Interviewer: A tyrosine sits on a loop leading into an exposed strand of our target, an integron-associated effector binding protein domain-containing protein from Thermodesulfobacteriota.

The target sequence is: MARKKLEESEYEAYFDSLSKGMKEQVAEIEVMAVGIMDKEQTGWIPCYGISYDPPEKTISIMCEYIDHNIKKPREVWVKESDSGIAAIEITGAEGYIHLLKFKEPVAI

Our starting minibinder is: GYRLLRAYHERIRAAASEENRPLVSIARMAVVFRGSDDVEIRVNPRGYPRLERFYRAFREFAARN

In silico complex, binder last:
Amino acid sequence: MARKKLEESEYEAYFDSLSKGMKEQVAEIEVMAVGIMDKEQTGWIPCYGISYDPPEKTISIMCEYIDHNIKKPREVWVKESDSGIAAIEITGAEGYIHLLKFKEPVAI
Amino acid sequence: GYRLLRAYHERIRAAASEENRPLVSIARMAVVFRGSDDVEIRVNPRGYPRLERFYRAFREFAARN
Repeated sequence: MARKKLEESEYEAYFDSLSKGMKEQVAEIEVMAVGIMDKEQTGWIPCYGISYDPPEKTISIMCEYIDHNIKKPREVWVKESDSGIAAIEITGAEGYIHLLKFKEPVAI
Repeated sequence: GYRLLRAYHERIRAAASEENRPLVSIARMAVVFRGSDDVEIRVNPRGYPRLERFYRAFREFAARN
């Protein structure tokens, strides 16, 4: 399983493409910050898409119960498997680490 | 504080049905990040009134403690 760092210029198109593969997807969002908080997690919930708005520099993860918005992300790493994208790791401006895990890999 | 909210969460979660436990976790998470400039979690109350009730309970607890 490989990790690939995305450049900011790639976020919008990459997330739009990934979202097209997210039919009936279930995901879990985890957020942590070492020394500040324990890991917080949503549990596995229906997940509908992920997007990036370049003018506002905001990543949005859209799930059944919540919209999870991350402003001014510093790094985005995707975890690739043989059958698709298994997870996305996003480092926020204040050092929060967000992990979006897919129950099944998302085909691109 | 964060530790008091976590202890309150565990009491609410332990009493909740299995169906409601993810909603309790989501509601707490939304309260944890209410003051963040970098993270915004919007809970969708329209189709999920139990989620709104959990969110309000955690928010009120945080305000008092």

How do they meet?

Designer: The binder's strand pairs with that target strand, while its helices cover the tyrosine, Tyr65, and the nearby surface. All structures and outcomes here are computed predictions, plausible but unmeasured.

Interviewer: What does the binder mutation E40D do?

Designer: Binder Glu40 hydrogen-bonds to target Asn69 in the strand pairing. Shortening it is predicted to be tolerated, without gain. The backbone pairing survives, which probably matters more than side-chain length. The start remains the incumbent, our best so far.

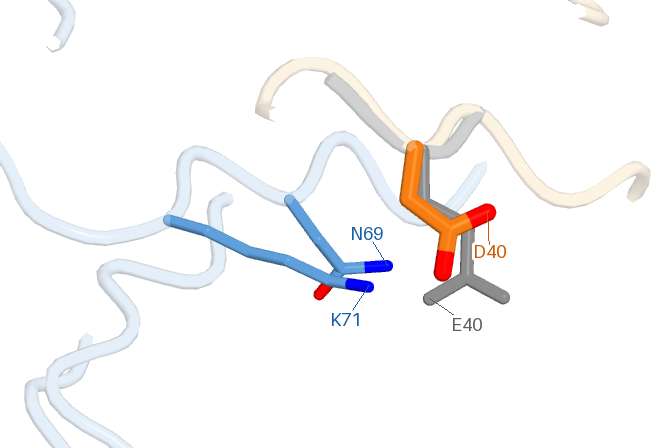
E40D beside target Asn69 and Lys71, with the old side chain gray, the new orange and target residues blue. Dashes in these pictures mark polar contacts in a single prediction; the discussion ignores those that don't recur across predictions.

Interviewer: And Y2F, in the first helix?

Designer: Binder Tyr2 rests against target Met37 and hydrogen-bonds to target Glu40 and the Asp38 backbone. Predicted affinity is about unchanged. Phe2 makes no lasting contact, so those bonds seem dispensable here.

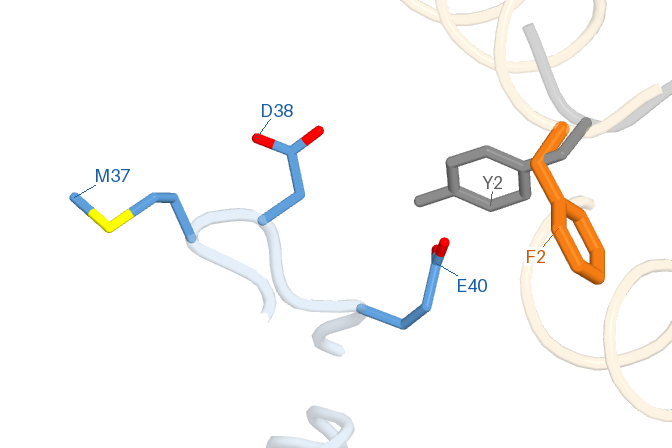
Y2F near target Met37, Asp38 and Glu40.

Interviewer: What about Y2N, D38N and V39T together?

Designer: Besides Tyr2, this changes binder Asp38, which contacts target Lys71, Ala93 and Glu94, and binder Val39, which lies against target Tyr96 and His98. Predicted binding is far weaker. No reliable complex emerges; a polar threonine may suit that aromatic patch poorly, but no mutation is isolated.

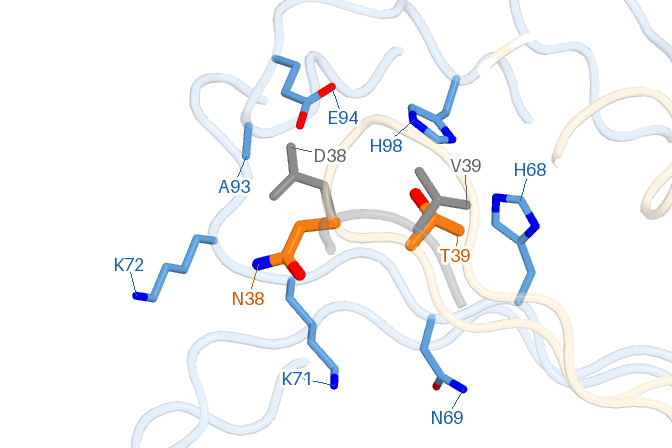
D38N and V39T near target Lys71, Ala93, Glu94 and His98.

Interviewer: Suppose D38Y comes alone?

Designer: The binder's loop aspartate pairs its backbone with target Lys71 and sits near the like-charged Glu94. Predicted affinity stays level. Tyrosine keeps the pairing and adds target Lys72, suggesting the repulsion costs little.

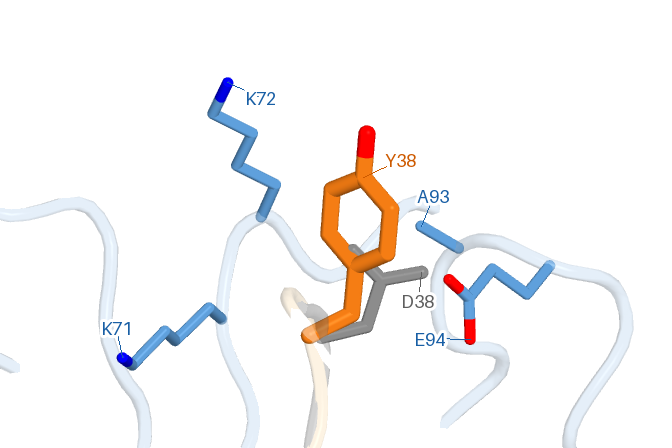
D38Y beside target Lys71, Lys72, Ala93 and Glu94.

Interviewer: How does I41H fare?

Designer: From the binder's strand, Ile41 nestles against target Ile66 and His68. The mutation is predicted to be damaging. Histidine keeps both neighbours and hydrogen-bonds to His68, but bonds elsewhere to target Glu40 and Asn69 disappear. This spot probably prefers a nonpolar side chain.

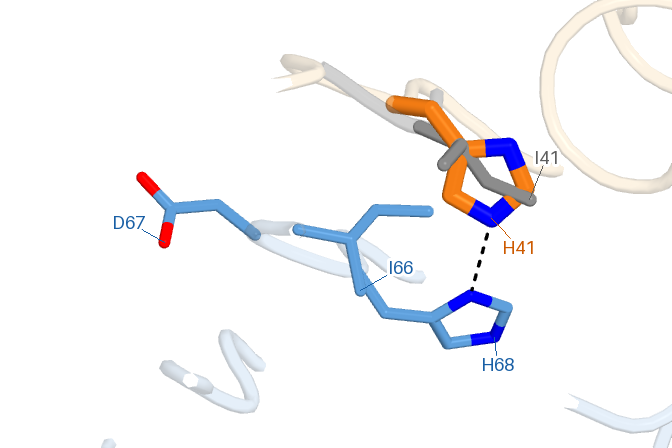
I41H beside target Ile66, Asp67 and His68.

Interviewer: And R28H, in the second helix?

Designer: Binder Arg28 forms a salt bridge with target Glu40. Predicted affinity is much higher, and this design becomes the incumbent. Histidine hydrogen-bonds to the same glutamate. A compact ring may fit better than a long, flexible chain, though the contacts hardly explain so large a gain.

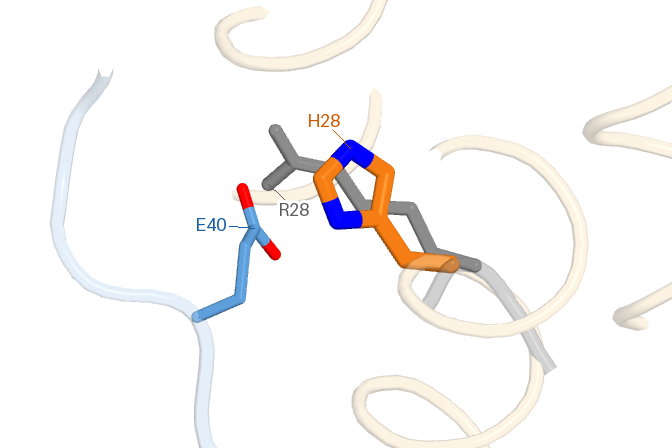
R28H beside target Glu40.

Interviewer: With His28 carried forward, what do Y2K, M29Y and D38Y do?

Designer: Binder Tyr2 and Asp38 touch target Met37 and Glu94 respectively, while binder Met29 lies across target Val31, Glu40 and Gln41. Predicted binding is much weaker, with no dependable placement. Since D38Y alone is neutral in the starting design, suspicion falls on the other two.

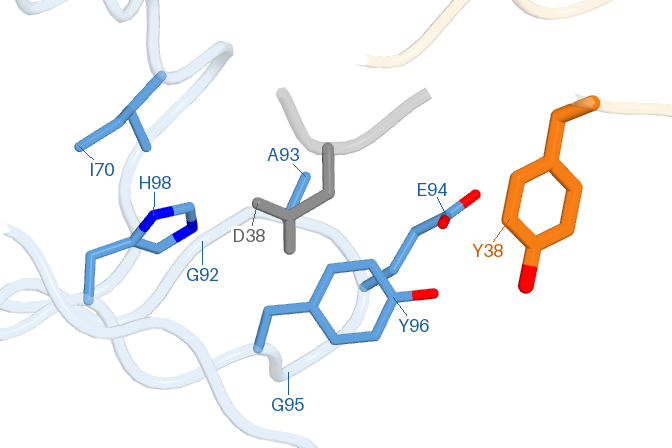
D38Y, laid onto the earlier design's pose, near target Ala93, Glu94 and Tyr96.

Interviewer: What about L23I, H28Y and D38Y?

Designer: Binder Leu23 touches target Tyr65, His28 bonds to target Glu40, and Asp38 pairs with target Lys71. The combination is predicted to be severely damaging. The binder's position becomes uncertain; either helix mutation might disturb the fit.

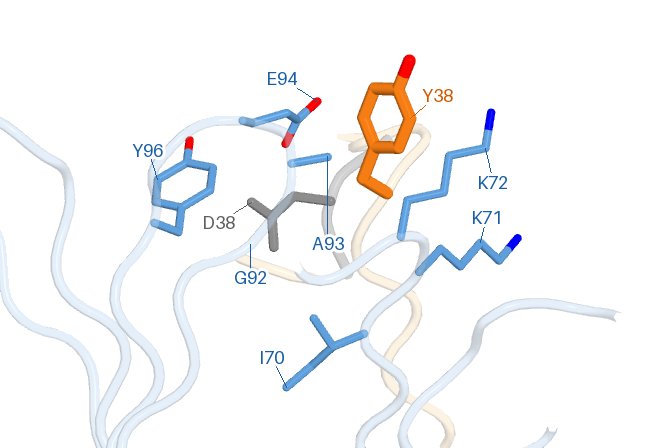
D38Y near target Lys71, Ala93 and Glu94.

Interviewer: And I26L by itself?

Designer: Binder Ile26, in the second helix, sits among target Thr42, Ile45, Tyr65 and Ile66. Predicted affinity is far lower, and no convincing complex forms. Leucine is similarly hydrophobic, so this pocket apparently selects for isoleucine's branching.

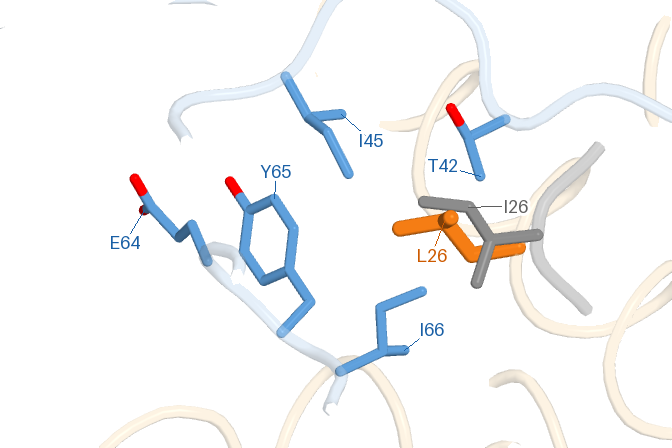
I26L among target Thr42, Ile45, Tyr65 and Ile66.

Interviewer: What happens with E40M?

Designer: Binder Glu40 holds target Asn69 through its backbone. Predicted binding barely moves, so the incumbent stays. Methionine makes the same bonds, suggesting the charge is unnecessary.

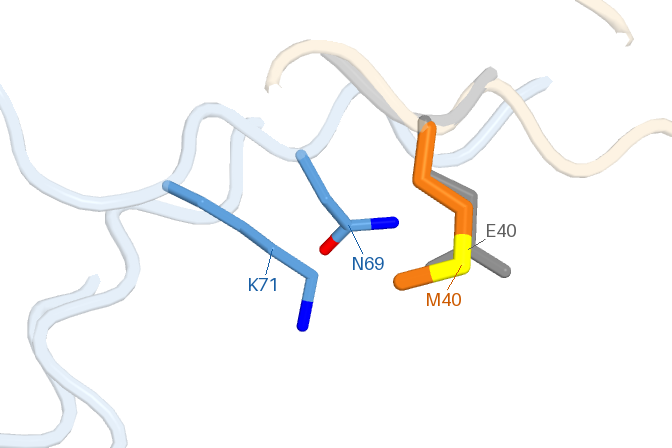
E40M beside target Asn69 and Lys71.

Interviewer: Take S36Y, N44W and L51Q together.

Designer: Binder Ser36 grazes target Tyr96. In another loop, Asn44 bonds to the backbone of target Glu64 and Tyr65, and Leu51, in the binder's third helix, leans on that tyrosine. Predicted affinity is much lower. With no trustworthy arrangement to inspect, disrupted packing around Tyr65 is only a guess.

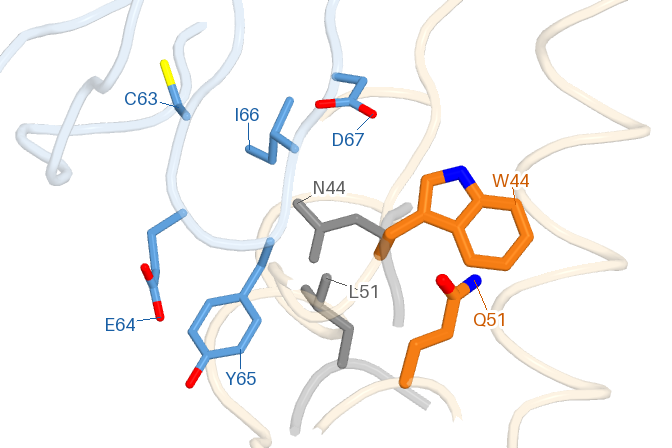
N44W and L51Q near target Glu64, Tyr65 and Ile66.

Interviewer: How does E40D behave alongside His28?

Designer: Binder Glu40 still pairs with target Asn69, and the mutation is again predicted to be tolerated, without displacing the incumbent. The pairing persists, while a salt bridge from binder Arg3 to target Asp38 goes, apparently at little cost.

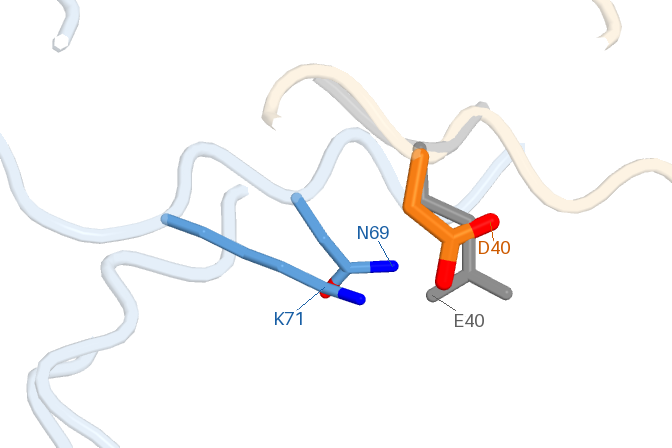
E40D next to target Asn69 and Lys71.

Interviewer: And E10R, F33Y and D37E?

Designer: Binder Glu10 sits near the like-charged target Asp38, Phe33 fits against target Val31, Met37 and Tyr96, and Asp37 brushes target Lys71. Predicted binding is weaker. Arg10 finds no steady partner, Glu37 stays peripheral, and Tyr33 trades target Met37 for Glu40. Binder Tyr2 and Arg3 also lose contacts. The added hydroxyl may unsettle a nonpolar patch, though it isn't tested alone.

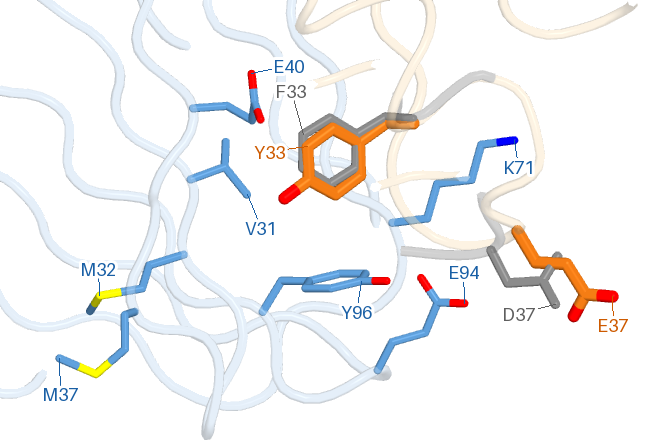
F33Y and D37E near target Val31, Met37, Lys71 and Tyr96.

Interviewer: What of R3K, M29W and E40R?

Designer: Binder Arg3 bridges to target Asp38, Met29 covers target Val31 and Gln41, and Glu40 pairs with target Asn69. This set is predicted to be highly damaging, leaving no credible docking. Tryptophan may be too bulky for methionine's space, but its companions could contribute.

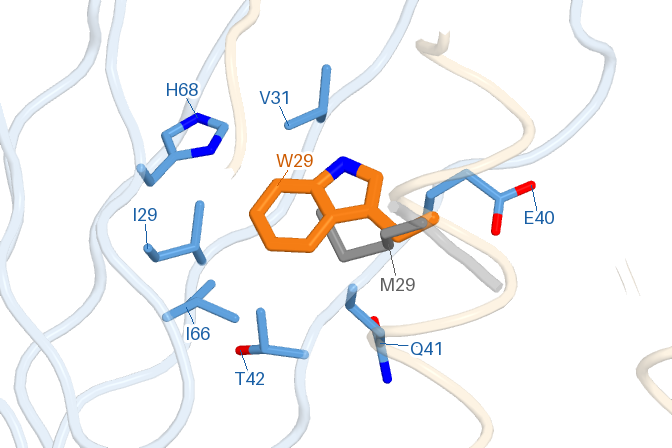
M29W among target Val31, Glu40, Gln41 and Thr42.

Interviewer: How about H28N, V39I and V43L?

Designer: Binder His28 bonds to target Glu40; on the binder's strand, Val39 meets target His98 and Val43 skims target Tyr65 and Ile66. Predicted affinity is lower. Asn28 keeps the bond, Ile39 adds target Tyr96, and Leu43 remains marginal. The first helix loses contacts with target Met37 and Asp38, but the cause of the decline is unclear.

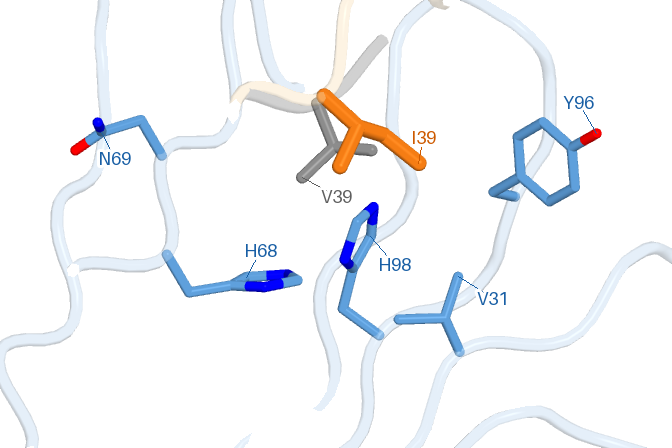
V39I near target Tyr96 and His98.

Interviewer: And E10G, I26L and M29H?

Designer: Binder Glu10 neighbours target Asp38, Ile26 fills the pocket beside target Ile45, and Met29 reaches target Val31. Predicted binding is far weaker, with no settled complex. I26L could suffice to explain this, given its effect alone.

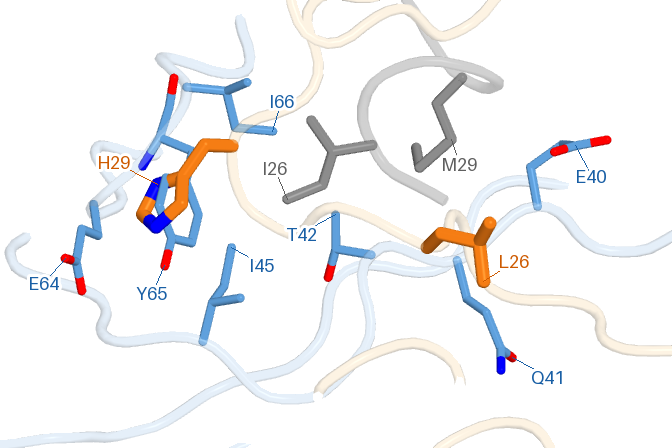
M29H and I26L, laid onto the earlier design's pose, near target Gln41, Thr42, Ile45 and Tyr65.

Interviewer: What do H28F, D37P and E40D do?

Designer: Binder His28 bonds to target Glu40, Asp37 lightly touches target Lys71, and Glu40 pairs with target Asn69. The combination is predicted to be advantageous and becomes the incumbent. Phe28 lies against target Glu40, Pro37 and Asp40 keep their predecessors' contacts, and binder Pro45 gains target Tyr65. E40D alone is neutral, so ring packing or a stiffer loop may be responsible.

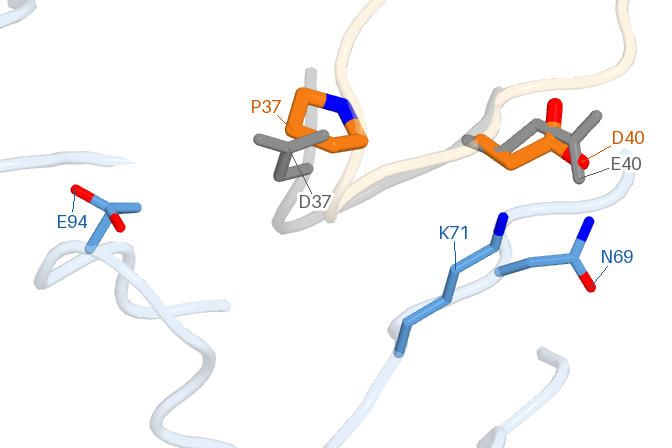
E40D and D37P near target Asn69, Lys71 and Glu94.

Interviewer: Which design is best overall?

Designer: That one, carrying R28F, D37P and E40D relative to the start, with much higher predicted affinity.

Its sequence is: GYRLLRAYHERIRAAASEENRPLVSIAFMAVVFRGSPDVDIRVNPRGYPRLERFYRAFREFAARN

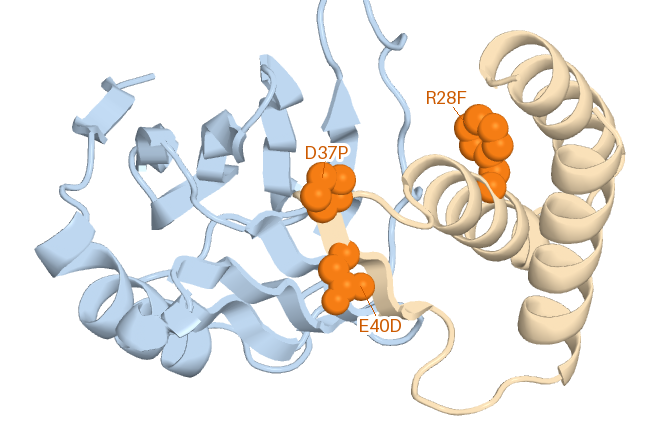
The whole complex, with the target pale blue, the binder pale orange and side chains differing from the start as orange spheres.

Interviewer: So what does this target want from a binder?

Designer: The predictions favor backbone pairing from binder positions 38, 40, 42 and 44 to target Lys71, Asn69, Asp67 and Tyr65. Side chains at 38 and 40 have some latitude, and proline is accommodated at 37.

Hydrophobic fit appears stricter. The predictions favor isoleucine at binder position 26, in the pocket beside target Tyr65, and at 41, against target Ile66 and His68. At 28, histidine or phenylalanine facing target Glu40 features in the leading designs, although tyrosine there belongs to a losing combination.

They disfavor leucine at 26 and histidine at 41. Less certainly, since those mutations come only in groups, they argue against rings at binder position 29 or a hydroxyl at 33, favoring flexible Met29 and nonpolar Phe33 over target Val31.